# Side-chain swaps in a nanobody against human FDXACB1

The starting design was a 129-residue nanobody modeled against a site of helices, loops and strands on human ferredoxin-fold anticodon-binding domain-containing protein 1 (FDXACB1). All structures here were computed, and the binding outcomes are predictions drawn from them, not measurements.

Target sequence: LYPPCYVHDVSFWIDQKKGFDELEFHTVARAVSQDTIISIQFLSRFQHPKTQQVSLCYRLTYQTCDKALTQQQVASMQSQFRKEIQQHLYVIPR

Starting nanobody: QVQLQESGGGLVQPGGSLRLSCAASGFTFSSYAMYWVRQAPEKGLEWVSTISKGGSITYYADSVKGRFTVSRDNAKNTLYLQMNSLKPEDAAQYYCARLIYTTTYTGSLRTAVYSYQYRGQGTQVTVSS

In silico complex, binder last:
Amino acid sequence: LYPPCYVHDVSFWIDQKKGFDELEFHTVARAVSQDTIISIQFLSRFQHPKTQQVSLCYRLTYQTCDKALTQQQVASMQSQFRKEIQQHLYVIPR
Amino acid sequence: QVQLQESGGGLVQPGGSLRLSCAASGFTFSSYAMYWVRQAPEKGLEWVSTISKGGSITYYADSVKGRFTVSRDNAKNTLYLQMNSLKPEDAAQYYCARLIYTTTYTGSLRTAVYSYQYRGQGTQVTVSS
């Protein structure tokens, strides 16, 4: 069996007054995933035409050679990651 | 210009404790999350712990959770790792690290790649009876 690769997107509204700390976003992603996220790709920025709220979308790729990841484990990591960024980076997941 | 110096390693018996320190200079320490990683002989680097720039958010590898505690003192530019209930499998060279990430662009898409390039010389932890 080869090491599986799992891809999950995350999008969220940012707090424009507090700003978005992309370095911390990357830090949380790697830590919550037990360092199994191998890449983070910025996909898009959207500004709502009426409210002027800004959302960002990122793609996270999970993979490791050292242990078998399951889809369920990755889904759990992704769910926890969404909670952690909401709490620590003041974003509202979409 | 980035300098990290680990200390506090040594020889302990199984079940023992050690406290590692990492002195940082050459960058604004309080602006960066910091990492502990370790390397056993003939093995790659293994992530151990992460602490946010303010110190309020900590994460641990499953293998050390409940036994290790990371902390930092931003006024002293120092990172710490308290290691309790040490096991033979914890024996390794321990490094403190600051991540470097490099952004690569393809059109409007950008991809970050990480490395633990900024790390010190390490401090050795040996666990034997």

Residues are numbered sequentially along each chain, not by an antibody scheme.

The binder's CDR3 loop lay along a target strand, where its Arg110 and Ala112 made backbone hydrogen bonds to target Phe42 and Ile40. Arg110 also formed a salt bridge with target Glu22, and binder Tyr114 sat against target His26, Arg30 and Ile40.

Along the neighboring helix, binder Tyr35 hydrogen-bonded to target Thr27, while binder Tyr59 rested on target Ala31 and Val32 and reached across to Glu84. The nanobody's framework took part too, with Trp47 covering target Ala31, Gln34 and Asp35.

Each design below was built from and compared with the reference, meaning the best design up to that point.

## Design 1: Leu99Glu

Swapping Leu99 for glutamate in CDR3 was predicted to be harmless. The leucine had only grazed target Arg30, whereas the glutamate hydrogen-bonded to target Thr27. Binder Tyr35 meanwhile moved its hydrogen bond from Thr27 to Arg30, so polar partners may have been reshuffled without net benefit. The start remained the reference.

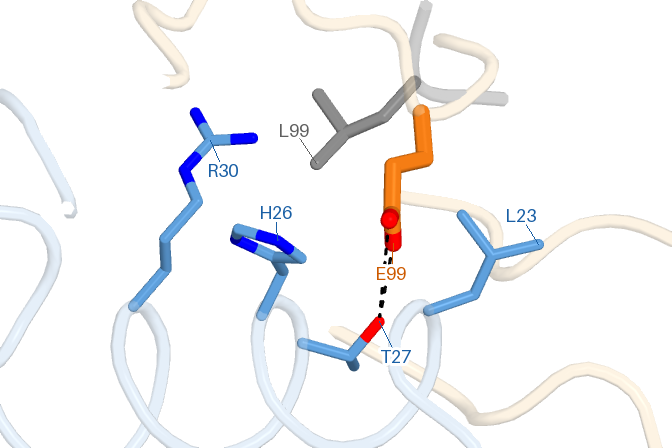
Leu99Glu, with the old side chain in gray, the new one in orange, and target Leu23, His26, Thr27 and Arg30 in blue. In every panel, a dashed line is a polar contact in that particular model; the text counts only contacts that most of the models share.

## Design 2: Thr50Trp

With Thr50Trp in CDR2, predicted binding was weaker, and the swap was dropped. Threonine had scarcely reached the target helix, while tryptophan pressed against its Thr27, Val28 and Ala31. However, binder Tyr60 and Asp62 lost their backbone hydrogen bonds to target Gln34. The bulky ring may have won local packing by unseating the framework.

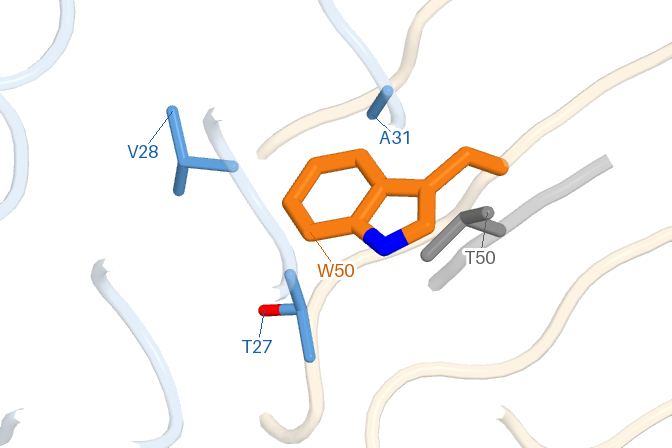
Thr50Trp beside target Thr27, Val28 and Ala31.

## Design 3: Leu99Asn

Leu99Asn probably weakened predicted binding and was not kept. Like glutamate, asparagine exchanged a faint contact with target Arg30 for a hydrogen bond to Thr27, so that bond alone seemed to offer little. Binder Trp47 also came away from target Gln34 and Asp35, and binder Lys53 lost its salt bridge to target Asp21. These losses may have outweighed new polar contacts elsewhere.

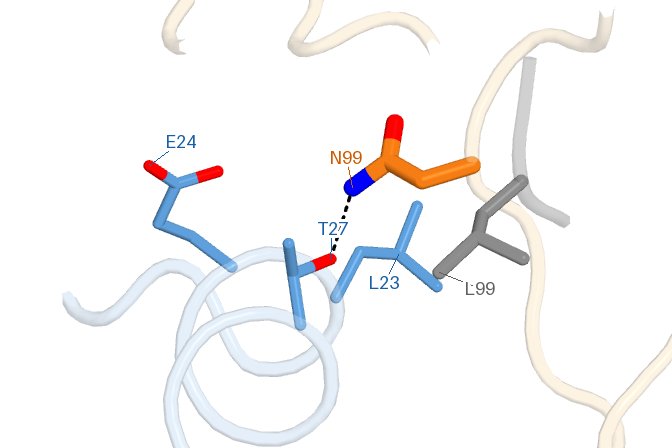
Leu99Asn near target Leu23, Glu24 and Thr27, with the old binder overlaid on the new pose.

## Design 4: Ser52Asn and Leu99Asp

Together, Ser52Asn and Leu99Asp gave a predicted gain, and both entered the reference. Before and after, binder position 52 only brushed target Glu24, and position 99 only brushed Arg30. The new packing arose elsewhere: binder Tyr114 reached target Ile37 and Ile38, and binder Tyr116 settled against Arg30. An acidic side chain near arginine is chemically favorable, but neither swap was tested alone, so neither can claim the gain.

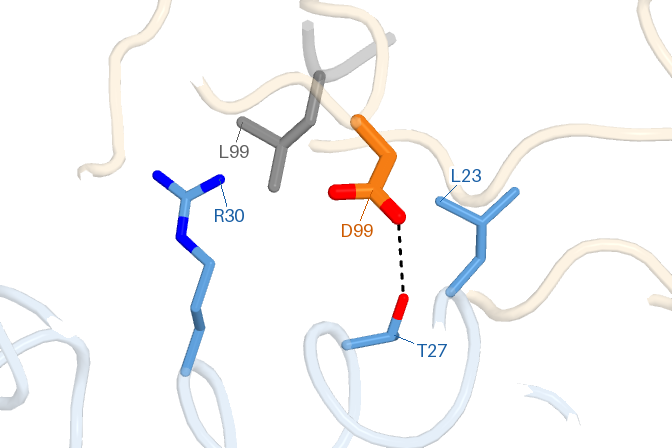
Leu99Asp with target Leu23, Thr27 and Arg30.

## Design 5: Thr111Trp

Thr111Trp left predicted binding about the same and was not carried forward. Threonine had hydrogen-bonded to target Gln41. In a shifted pose, tryptophan instead lay against target Leu23, His26, Arg30 and Ile40 and hydrogen-bonded to His26. Binder Arg110 lost its salt bridge to target Glu22 and its backbone bond to Phe42, which plausibly canceled the benefit.

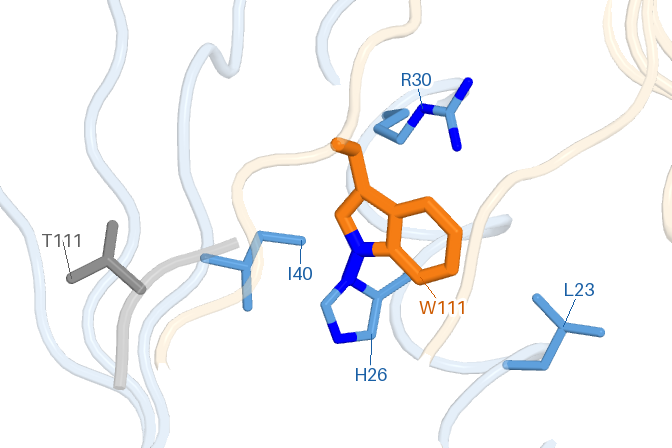
Thr111Trp among target Leu23, His26, Arg30 and Ile40, with the old binder overlaid on the new pose.

## Design 6: Tyr114Phe

The prediction for Tyr114Phe was essentially neutral, leaving the reference unchanged. Removing the hydroxyl cost the hydrogen bond to target His26, but the ring still met His26, Arg30 and Ile40, and the backbone now bonded to target Ile38. The hydroxyl therefore appeared dispensable.

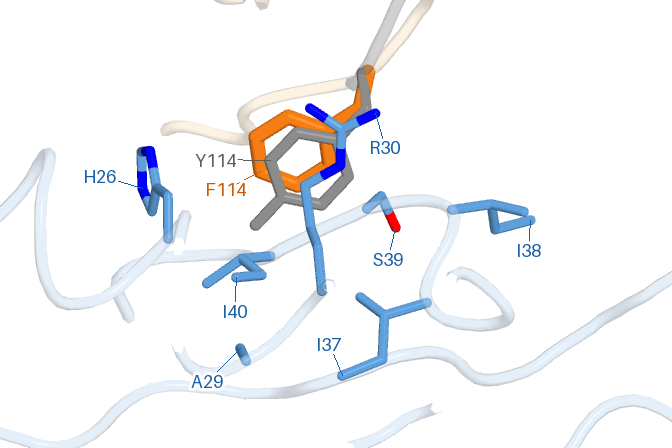
Tyr114Phe with target His26, Arg30 and Ile37 through Ile40.

## Design 7: Tyr114Trp

Tyr114Trp was predicted to strengthen binding greatly, and this design became the reference. Tryptophan gave up the contacts with target His26, kept Arg30, Ile37, Ile38 and Ile40, and added Ser39. Target Arg30 gained hydrogen bonds from binder Tyr35 and Tyr101 while parting from binder Tyr116.

Since phenylalanine had only matched tyrosine, the larger indole ring probably fitted the space between helix and strand better than either.

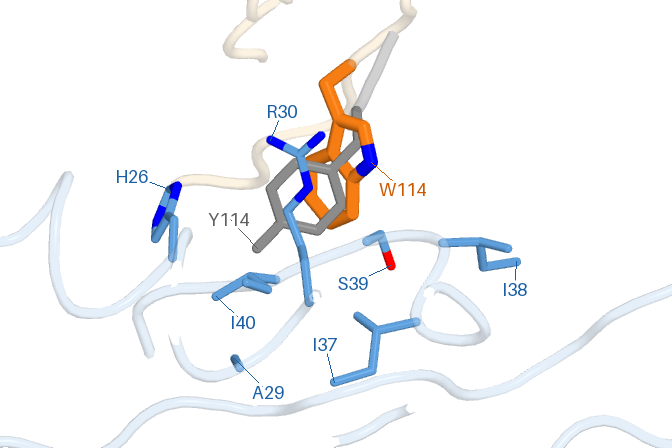
Tyr114Trp with target His26, Arg30 and Ile37 through Ile40.

## Design 8: Tyr59Ser and Arg110Leu

Combining Tyr59Ser with Arg110Leu caused a large predicted loss, and both were discarded. The binder could not be placed reliably, so only the old contacts offer an explanation. Serine lacks the ring that had covered target Val28, Ala31, Val32 and Glu84, and leucine cannot form a salt bridge with target Glu22. Either swap, or both, could have been responsible.

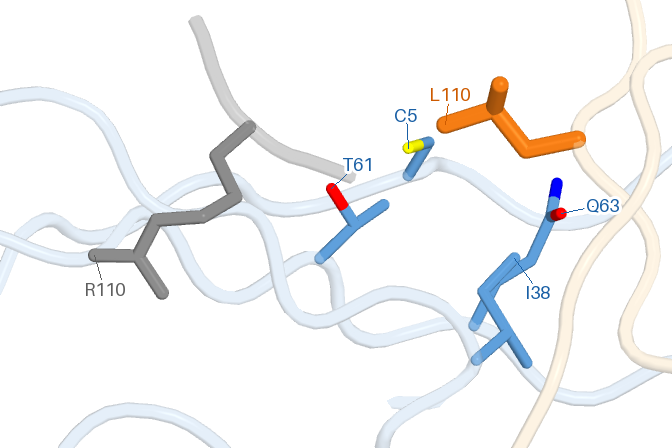
Arg110Leu with target Cys5, Ile38, Thr61 and Gln63, the old binder overlaid on the new pose.

## Design 9: Thr103Trp

Predicted binding hardly moved with Thr103Trp, which was not retained. This CDR3 threonine had made no lasting contact with the target. Tryptophan reached target His26, but the added packing apparently counted for little.

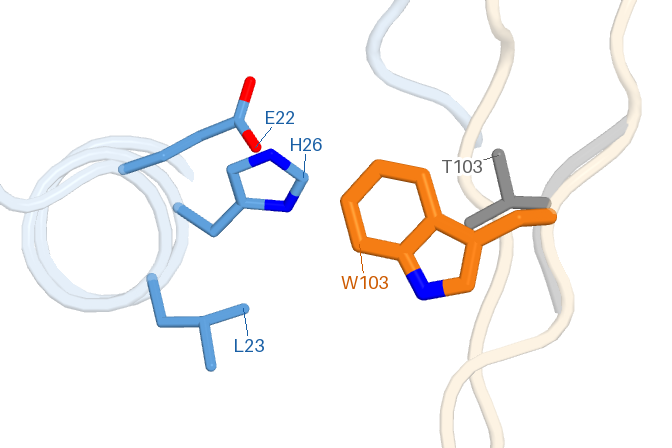
Thr103Trp near target Glu22, Leu23 and His26.

## Design 10: Thr103Phe

Thr103Phe was predicted to be neither helpful nor harmful, and the reference stood. Like threonine, phenylalanine found no steady partner on the target, consistent with a tolerant position at the rim of the interface.

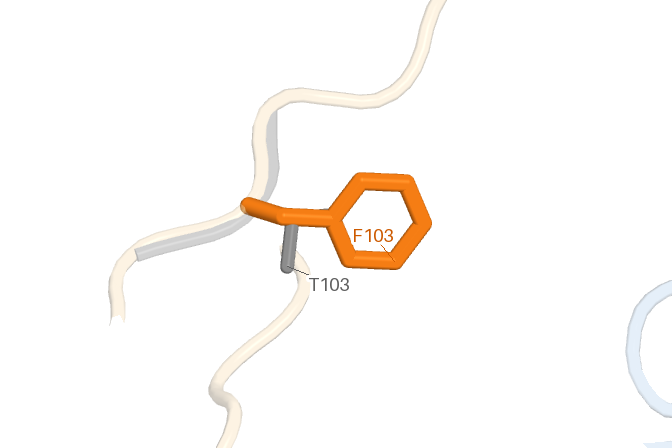
Thr103Phe, with no target residue near enough to be drawn.

## Design 11: Thr103Tyr and Leu109Val

With Thr103Tyr and Leu109Val, predicted binding was stronger, and the pair joined the reference. Tyrosine came just within reach of target Leu23 and His26, while valine rested on target Gln41 and Leu43 as leucine had. These small differences do not explain the gain or show which swap supplied it.

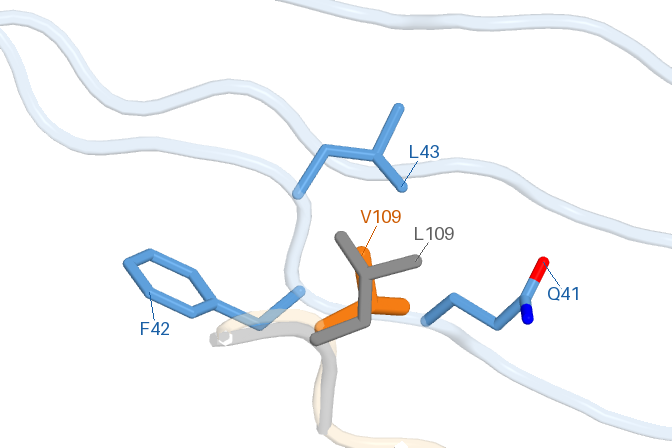
Leu109Val beside target Gln41, Phe42 and Leu43.

## Design 12: Ile57His and Trp114Ile

Ile57His with Trp114Ile was predicted to be very harmful, so neither was kept. Binder His57 preserved the packing on target His88 and added a hydrogen bond to it. Binder Ile114 still met target Arg30 and Ile38, gaining a backbone bond to the latter, but no longer covered Ile37, Ser39 or Ile40. Binder Tyr35 also left Arg30. The reduced coverage is a plausible cause, although a cost from His57 cannot be excluded.

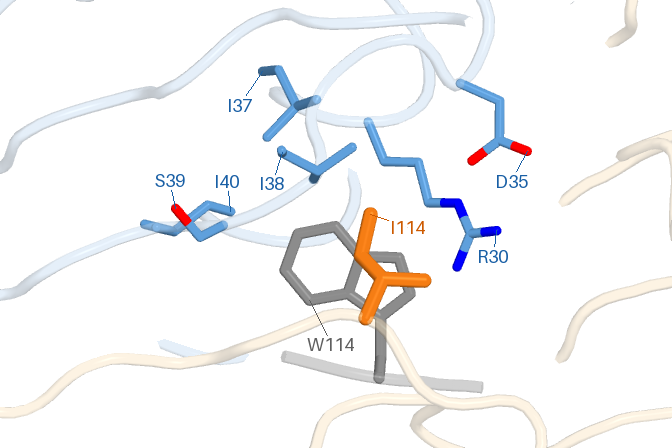
Trp114Ile with target Arg30, Asp35 and Ile37 through Ile40.

## Design 13: Tyr59Phe and Trp114Glu

Pairing Tyr59Phe with Trp114Glu weakened predicted binding sharply, and the reference stayed. No dependable pose emerged. Phenylalanine lacks the hydroxyl for a hydrogen bond to target Glu84, and glutamate would put a charge where tryptophan had covered target Ile37, Ile38 and Ile40. The second change is chemically the more drastic, but their effects were not separated.

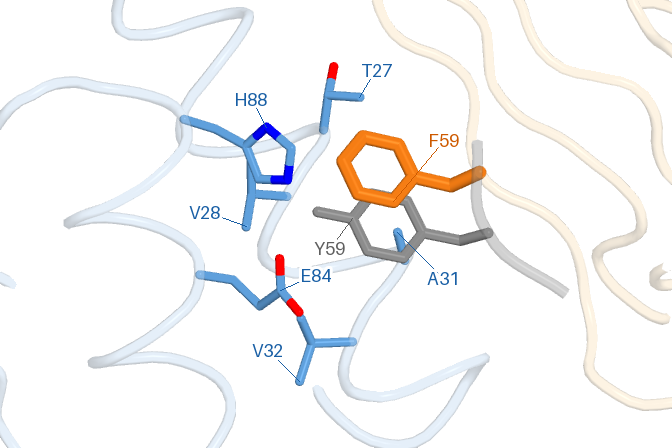
Tyr59Phe with target Val28, Ala31, Val32 and Glu84.

## Design 14: Arg110Lys and Thr111Phe

A large predicted loss followed Arg110Lys and Thr111Phe, and the pair was dropped. Lysine kept the backbone bond to target Phe42 but lost the packing on it and, despite its positive charge, the salt bridge to Glu22. Phenylalanine touched target Gln41 without threonine's hydrogen bond. Binder Val109 and Val113 also lost their packing on target Leu43 and Ser39, suggesting that the pair loosened CDR3 along the strand.

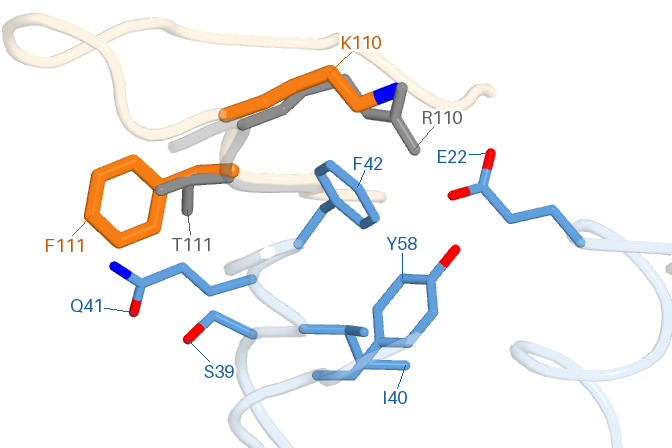
Arg110Lys and Thr111Phe with target Glu22, Ser39 through Phe42, and Tyr58.

## The final design

Design 11 was the best overall, with predicted binding far stronger than that of the start. It carried Ser52Asn, Leu99Asp, Thr103Tyr, Leu109Val and Tyr114Trp.

Final nanobody: QVQLQESGGGLVQPGGSLRLSCAASGFTFSSYAMYWVRQAPEKGLEWVSTINKGGSITYYADSVKGRFTVSRDNAKNTLYLQMNSLKPEDAAQYYCARDIYTYTYTGSVRTAVWSYQYRGQGTQVTVSS

Its interface was modeled with confidence. Binder Asn52 hydrogen-bonded to target Glu24, and binder Asp99 formed a salt bridge with target Arg30, although both contacts had been faint when those swaps first entered.

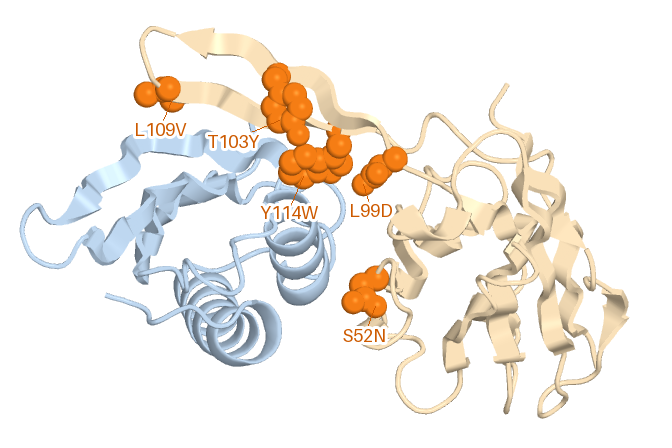
The whole final complex, with the target in pale blue, the binder in pale orange and side chains that differ from the start as orange spheres.

## What this target wants from a binder

The predictions most clearly favor tryptophan at binder position 114, spanning target Arg30 and Ile37 through Ile40. The favored design also surrounds Arg30 with polar partners: binder Tyr35, Asp99 and Tyr101.

On the less direct evidence of paired swaps, they favor keeping binder Tyr59 against the target helices, Arg110 at target Glu22 and Phe42, and Thr111 at target Gln41, with the CDR3 backbone bonded along the strand. Binder position 103 tolerates aromatic rings, and tyrosine there is favored together with valine at 109.

They disfavor tryptophan at binder position 50, probably asparagine at 99, and combinations that remove the ring at 59 or 114 or the arginine at 110. New contacts that came at the expense of the framework's hold on target Gln34, or of CDR3's hold on the strand, brought no predicted gain.